Target, the UPF0102 protein CSA76_04170 from Spirochaetota (possibly one domain of it): MELSSAEKGRRGEERASGYLTQKGYRIIEKRFRSGPGEVDIIAKDGESIVFIEVKAWNAFGSEDLEHSVNLRKQRKIKQTASLFLLSHPEFNGCPVRFDLVFLSWRTGKLDHWENAF

Starting design, a minibinder of 94 residues: MSFEEKVKRVARKVLEKILYDDEEWKLFLGSEEEEADYDLNDVFKLVEEVDPDLSDDEFMATGGALFKIINQVLETKGQKEKRKKLKEFIEELQ

Structure prediction before any mutation:
Amino acid sequence: MELSSAEKGRRGEERASGYLTQKGYRIIEKRFRSGPGEVDIIAKDGESIVFIEVKAWNAFGSEDLEHSVNLRKQRKIKQTASLFLLSHPEFNGCPVRFDLVFLSWRTGKLDHWENAF
Amino acid sequence: MSFEEKVKRVARKVLEKILYDDEEWKLFLGSEEEEADYDLNDVFKLVEEVDPDLSDDEFMATGGALFKIINQVLETKGQKEKRKKLKEFIEELQ
């Protein structure tokens, strides 16, 4: 029985969150929405506050990555991150990082691109 | 060829394609008249063009290296400075 698209998305974010926790990150928030966009996972890696976008990978070599990461998406993520930081002064002075996590729903393989943008 | 050497070689060839093709340059790094307008899919298309037989690990590592490099070059002000910066990355990958 195949998982629905919504179930794959939820499982993908749970997989990414588990991976990050196992790696020593502390998860602060998931699916933070503010202003023009959304950030999938917000976490601490040591002193850095990290904003993570999770991308599910349906097929190797696919030319049609729905919800691909383009410059517009990157700007929206950065804007949303700025709004989060304004409302959380406890993170003032923390280095800020933007990561990508790729997850293959078919093979379960995860690729983590630290400081991607 | 080791994993790392393969990734470096393919990444270098992709960056060379961008440096020497005006339409690729405009897409990835803009021009004096237009902002860059690439997405991650455009990176992966070039990786596949250079080497269609990469393993999944090699493909993803190459894409990640390229995505980071291109974004760093984009942060450089000025088209001449961007070209110089990209050439520096190409030399580092040899």

The site combined a largely hydrophobic set of target strand residues (W57, L100, F102, W113) with neighbouring loops and a helix bearing L71. The binder approached it with helices 3 and 4 and the loop preceding helix 3. The structures described here were modelled, and every effect on binding came from a computed score rather than an experiment. Each step was compared with the template, the best design up to that point, and changed positions always belong to the binder.

## Step 1

N41S, D56Y and K68R together were predicted to be advantageous. In helix 4, D56 had made no stable contact, whereas tyrosine lay against target W57, F60, S104, K109 and D111 and hydrogen-bonded to D111, using both its broad ring and its polar character. R68, in the same helix, exchanged lysine's packing on target A116 for a hydrogen bond to the E114 backbone. S41 in helix 3 added target E66 to its contact with L65. The tyrosine plausibly contributed most, though it was not tested alone. All three changes entered the template.

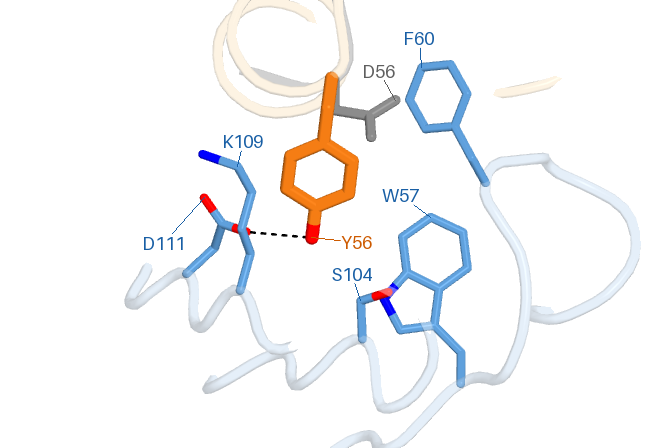
D56Y beside target W57, F60, K109 and D111, with the old side chain gray, the new one orange and target residues blue. Dashes in these pictures mark polar contacts in a single prediction; the text follows the consensus of the predictions, so the two can differ.

## Step 2

With F44W and R68E, predicted affinity was much lower. In helix 3, F44 had touched target S62, L65 and W113, but the bulkier tryptophan kept only W113. Glutamate, unable to donate a hydrogen bond, lost arginine's link to the target E114 backbone. Either loss could have been responsible.

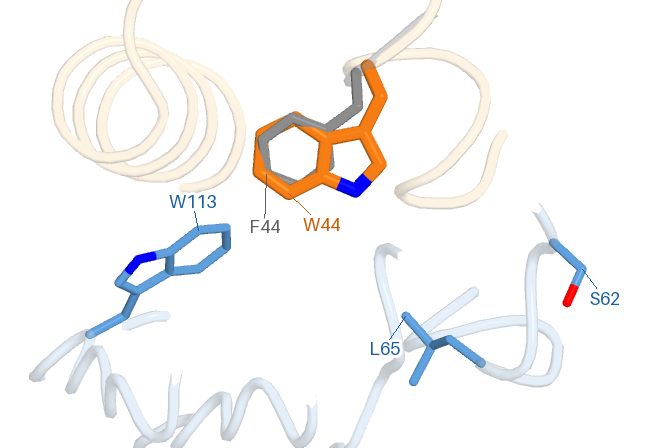
F44W with target S62, L65 and W113.

## Step 3

D39A, G63Q and G64V were expected to reduce affinity sharply, and the complex could not be modelled reliably. Loop residue D39 had hydrogen-bonded to the target backbone from H67 to N70, which an alanine side chain cannot do. The helix 4 glycines had grazed target W113, where larger residues may have crowded the interface.

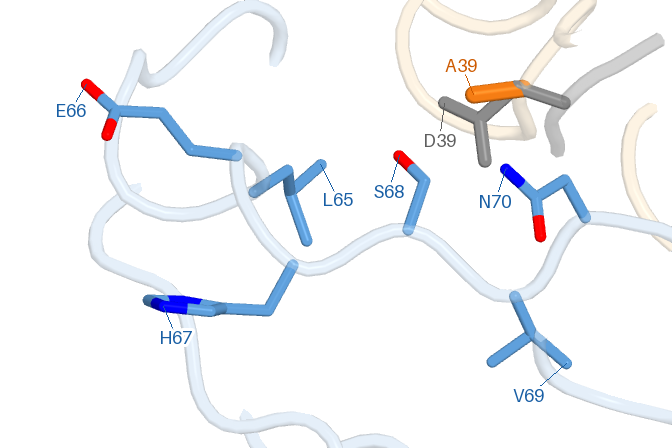
D39A against the target segment from L65 to N70.

## Step 4

The combination of E48L, M60F and G64N was inferior by the score. Leucine in helix 3 gave up glutamate's hydrogen bonds to target S62. In helix 4, phenylalanine met the same target residues as methionine (W57, F102, D111, W113), and N64 rested on W113. Binder L40 meanwhile lost its packing on target V69, perhaps because the added bulk altered the fit.

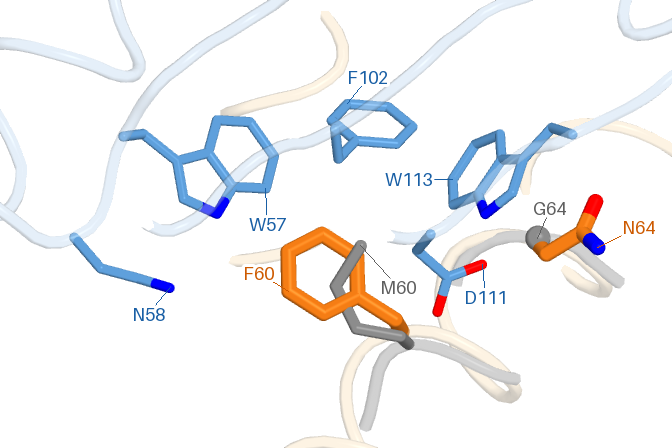
M60F and G64N near target W57, F102, D111 and W113.

## Step 5

F44Y, L54M and R68Q were predicted to be damaging. Tyrosine retained phenylalanine's partners, and glutamine hydrogen-bonded to the target backbone at E114 and N115. Loop residue 54 lost a marginal contact with target F60, while binder D39 and Y56 loosened slightly. These small differences did not clearly explain the result.

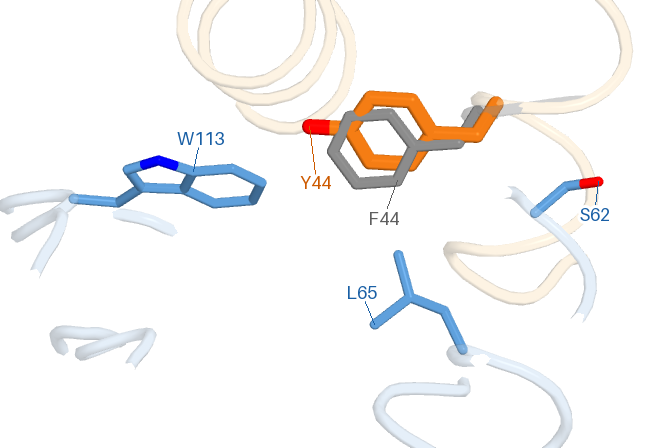
F44Y with target S62, L65 and W113.

## Step 6

Predicted affinity fell steeply with S31D, S41D, E48S and M60I, and no dependable binding mode emerged. Loop residue S31 had lain outside the interface. Aspartate at 41 introduced a negative charge where serine had touched target E66, and serine at 48 was probably too short to reach target S62. Branched isoleucine may also have fitted the target's aromatic residues less well than flexible methionine.

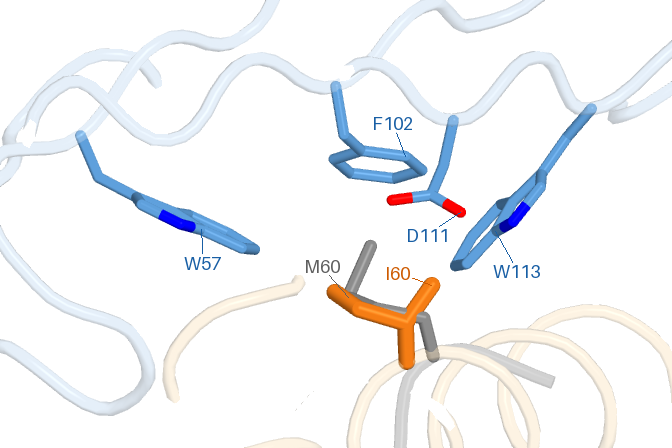
M60I among target W57, F102, D111 and W113.

## Step 7

L40A with L54M was expected to reduce affinity. At the start of helix 3, alanine preserved the backbone-to-backbone hydrogen bond with target V69 but surrendered leucine's packing on L65, V69, F102 and W113. M54 again missed target F60. New contacts elsewhere, including binder F44 on target W57, apparently did not compensate for the smaller hydrophobic side chain.

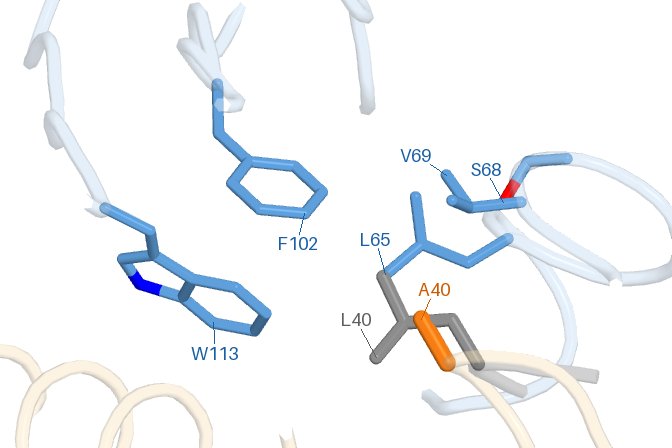
L40A facing target L65, V69, F102 and W113.

## Step 8

The loop changes A36D and D39Y were far inferior by the score. Position 36 merely exchanged a glancing contact with target L71 for one with R72. Tyrosine at 39 lay on target S68 and N70 without any of aspartate's backbone hydrogen bonds, and binder Y38, L40 and S41 each lost packing. A compact acceptor seemed to suit this stretch of backbone better than a ring.

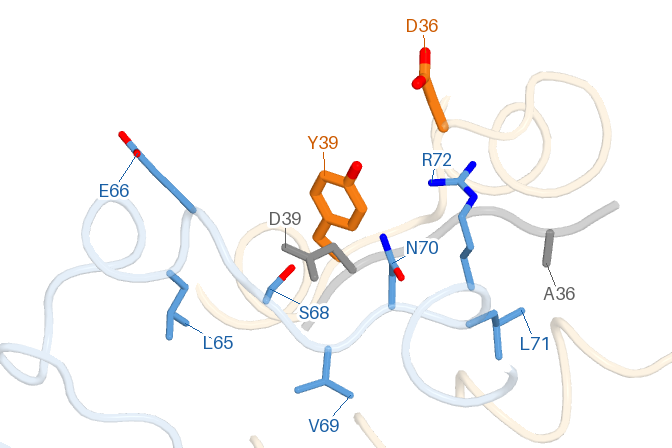
D39Y and A36D along target S68, V69, N70, L71 and R72.

## Step 9

D39E, M60A, G64N and R68D were predicted to be severely damaging, leaving the binder without a credible placement. Glutamate kept the charge at 39 but extended its reach, possibly spoiling the hydrogen-bond geometry. Alanine removed most of the side chain that had covered target W57 and F102, N64 added bulk near W113, and aspartate could not replace arginine as a donor to E114.

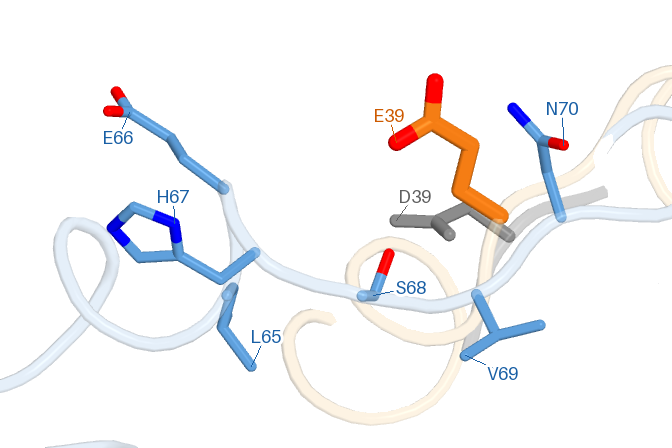
D39E beside target residues L65 to N70.

## Step 10

For D37I, Y56A, G64D and F67N, predicted affinity was far lower and the arrangement of the complex uncertain. Helix 4 lost two aromatic rings: Y56, beside target W57 and F60, and F67, which had packed against target L100, W113, A116 and F117. D64 added a charge where glycine had approached W113. These changes probably mattered more than that at loop residue 37, which had only brushed target L71 and R72.

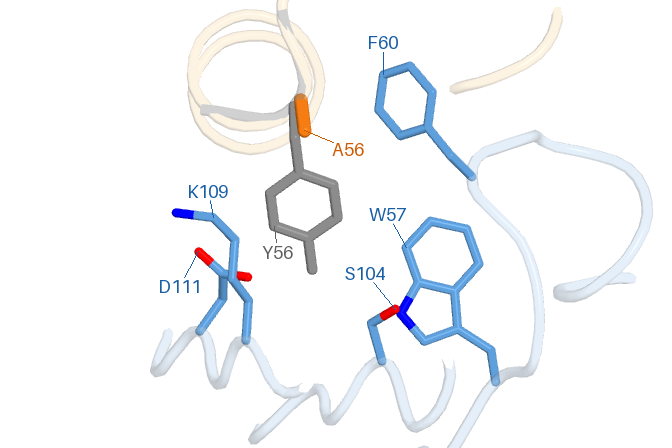
Y56A near target W57, F60, K109 and D111, with the variant overlaid on the template's pose.

## Step 11

D37M, D39M and K45T were expected to reduce affinity greatly, and no trustworthy complex was obtained. D37 and helix 3 residue K45 had been peripheral, the latter just reaching target S62. The likeliest cause was therefore methionine's inability to reproduce the hydrogen bonds of D39.

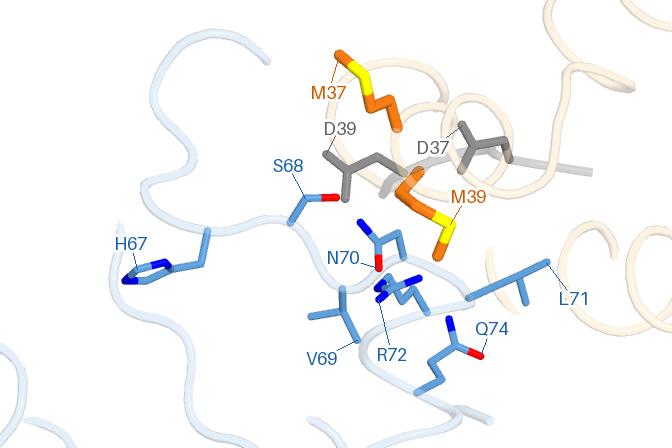
D39M and D37M beside target residues H67 to R72.

## Step 12

The variant carrying F44G, M60L and R68Q was much inferior by the score, and its position on the target was unresolved. Glycine removed the ring that had met target L65 and W113, and may have destabilized helix 3. Glutamine at 68 had been compatible with binding in the step 5 model, while the effect of branched leucine at 60 could not be separated.

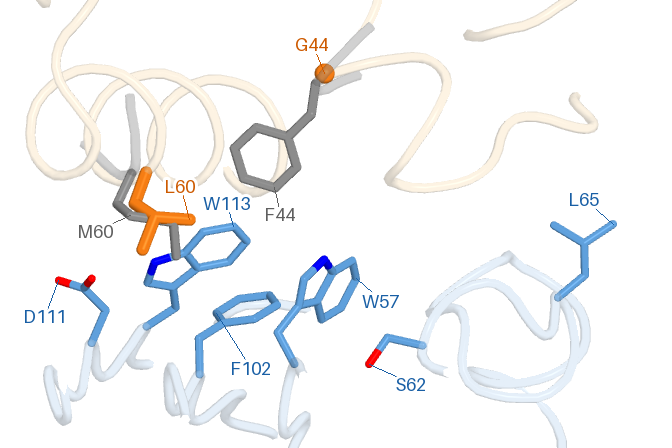
M60L and F44G around target W57, L65, F102 and W113.

## Step 13

L54M, G64I and F67L gave much lower predicted affinity and no convincing pose. M54 had not prevented docking earlier, which pointed to helix 4. Leucine may have underfilled the space between target L100, W113 and F117, while isoleucine may have obstructed the approach to W113.

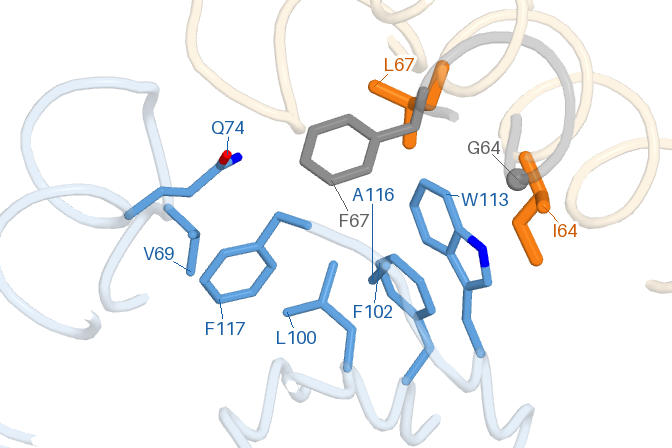
F67L and G64I near target L100, W113, A116 and F117.

## Step 14

E5T with E48K was superior by the score. Position 5, in helix 1, made no lasting target contact with either residue. K48 only skimmed target S62, so glutamate's hydrogen bonds there proved dispensable. Binder F44 gained packing on target W57, and D39 traded its bonds to the H67 and S68 backbone for one to the S68 side chain. The contacts offered no clear cause for the gain. Both changes joined the template.

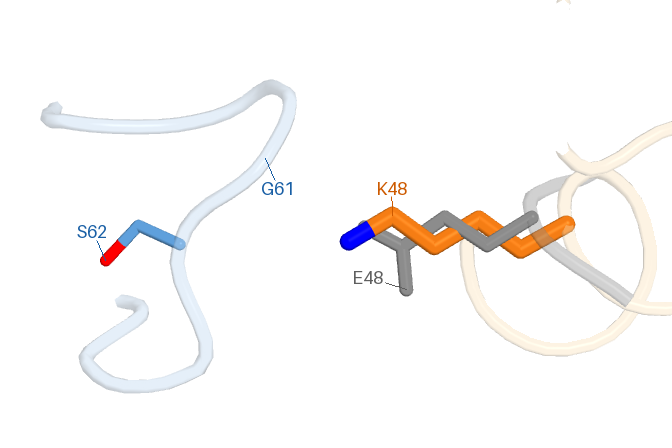
E48K beside target G61 and S62.

## Step 15

D37L, Y38L, S55Y and F67V were predicted to be highly damaging. The binder shifted, and none of the new residues held a stable target contact. Loop residues 37 and 55 had been marginal, but Y38 had covered target L71, and F67 had spanned target V69, L100, W113, A116 and F117. Valine was probably too small to anchor helix 4 there.

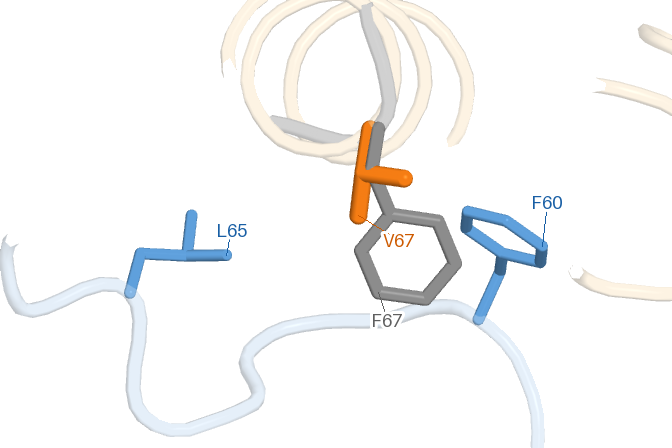
F67V with target F60 and L65, the old binder superimposed on the new pose.

## Step 16

Predicted affinity was lower after F59D and L74K, both in helix 4. Binder F59 had packed on target F60, a contact that aspartate lost. Lysine still reached target L71, though with a charged end beside a hydrophobic partner. Both changes plausibly weakened nonpolar packing at the rim of the site.

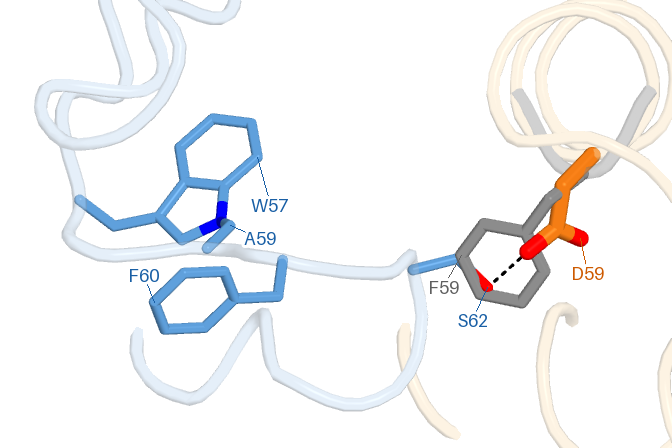
F59D near target W57, A59, F60 and S62.

## Step 17

D21S, L40V, V47I and V50T were expected to enhance affinity. Loop position 21 and helix 3 positions 47 and 50 made no persistent target contact before or after. In this template L40 had touched target S68, F102 and W113; valine packed on V69 and W113 and restored the backbone hydrogen bond with V69. Binder F44 now reached target F102, Y56 regained W57, and M60 formed a backbone hydrogen bond with W113. Valine may have allowed closer seating while keeping packing that alanine had lacked, although the other changes could have contributed. All four were carried forward.

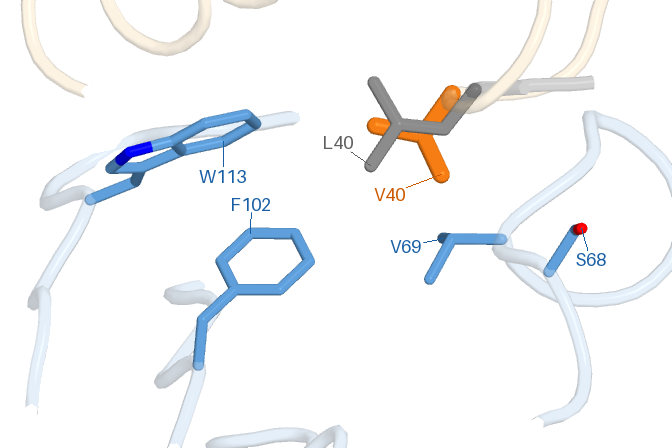
L40V with target S68, V69, F102 and W113.

## Step 18

A36L, V40K, D57G and G63A were far inferior by the score, with no reliable model of the complex. Lysine put a charge where valine had met target V69 and W113. Glycine at 57, in helix 4, removed a salt bridge to target K109, though also a like-charge pairing with D111. Positions 36 and 63 gained bulk where they had lightly touched target L71 and W113, respectively.

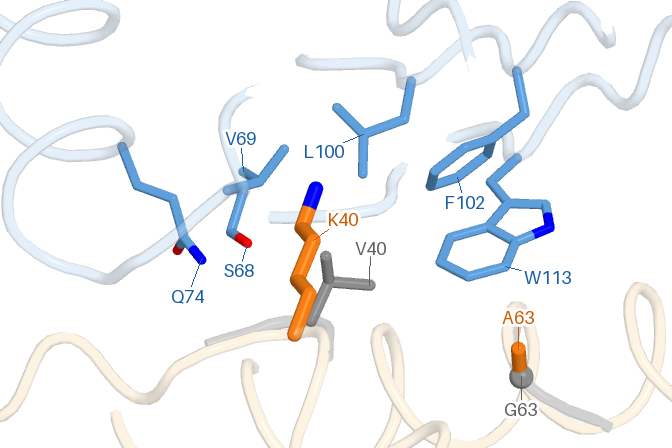
V40K and G63A near target V69, F102 and W113, with the variant placed on the template's pose.

## The final design

The best design came from step 17 and combined the changes of steps 1, 14 and 17. It was far superior to the starting design by the score, and its interface was predicted with confidence.

Final sequence: MSFETKVKRVARKVLEKILYSDEEWKLFLGSEEEEADYDVSDVFKLIKETDPDLSYDEFMATGGALFRIINQVLETKGQKEKRKKLKEFIEELQ

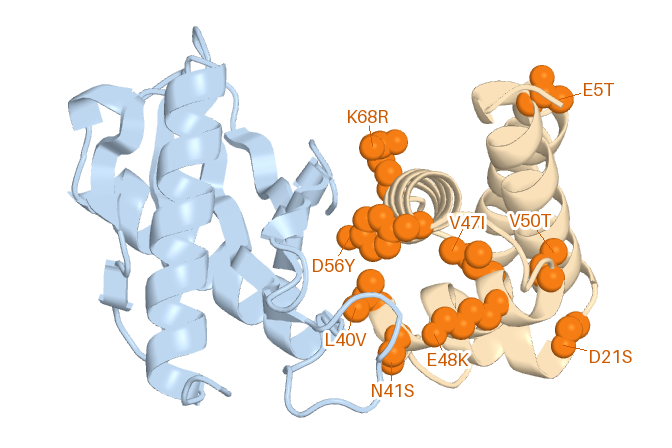
The final complex, with the target pale blue, the binder pale orange and side chains that differ from the start as orange spheres.

## What the target wanted

The predictions favored hydrophobic coverage of target W57, F102 and W113, supplied by binder phenylalanine at 44, methionine at 60 and a medium-sized aliphatic residue at 40, valine in the best design. Phenylalanine at 67 extended this surface to target L100 and F117, and tyrosine at 56 joined aromatic packing to a hydrogen bond with target D111. Binder Y38, F59 and L74 covered nonpolar edges.

Polar contacts framed this core. The models favored aspartate at binder position 39 against the target loop from S68 to N70, and a donor such as arginine at 68 for the target E114 backbone. Binder N71 bonded to the target A116 backbone, while E35 and D57 formed salt bridges with target R75 and K109.

Since the changes came in groups, individual preferences remained inferences. The predictions argued against replacing binder D39, shrinking Y56 or F67, altering the size of F44 or M60, placing alanine or lysine at 40, putting an acid at 59 or 68, and enlarging G63 or G64 beside target W113.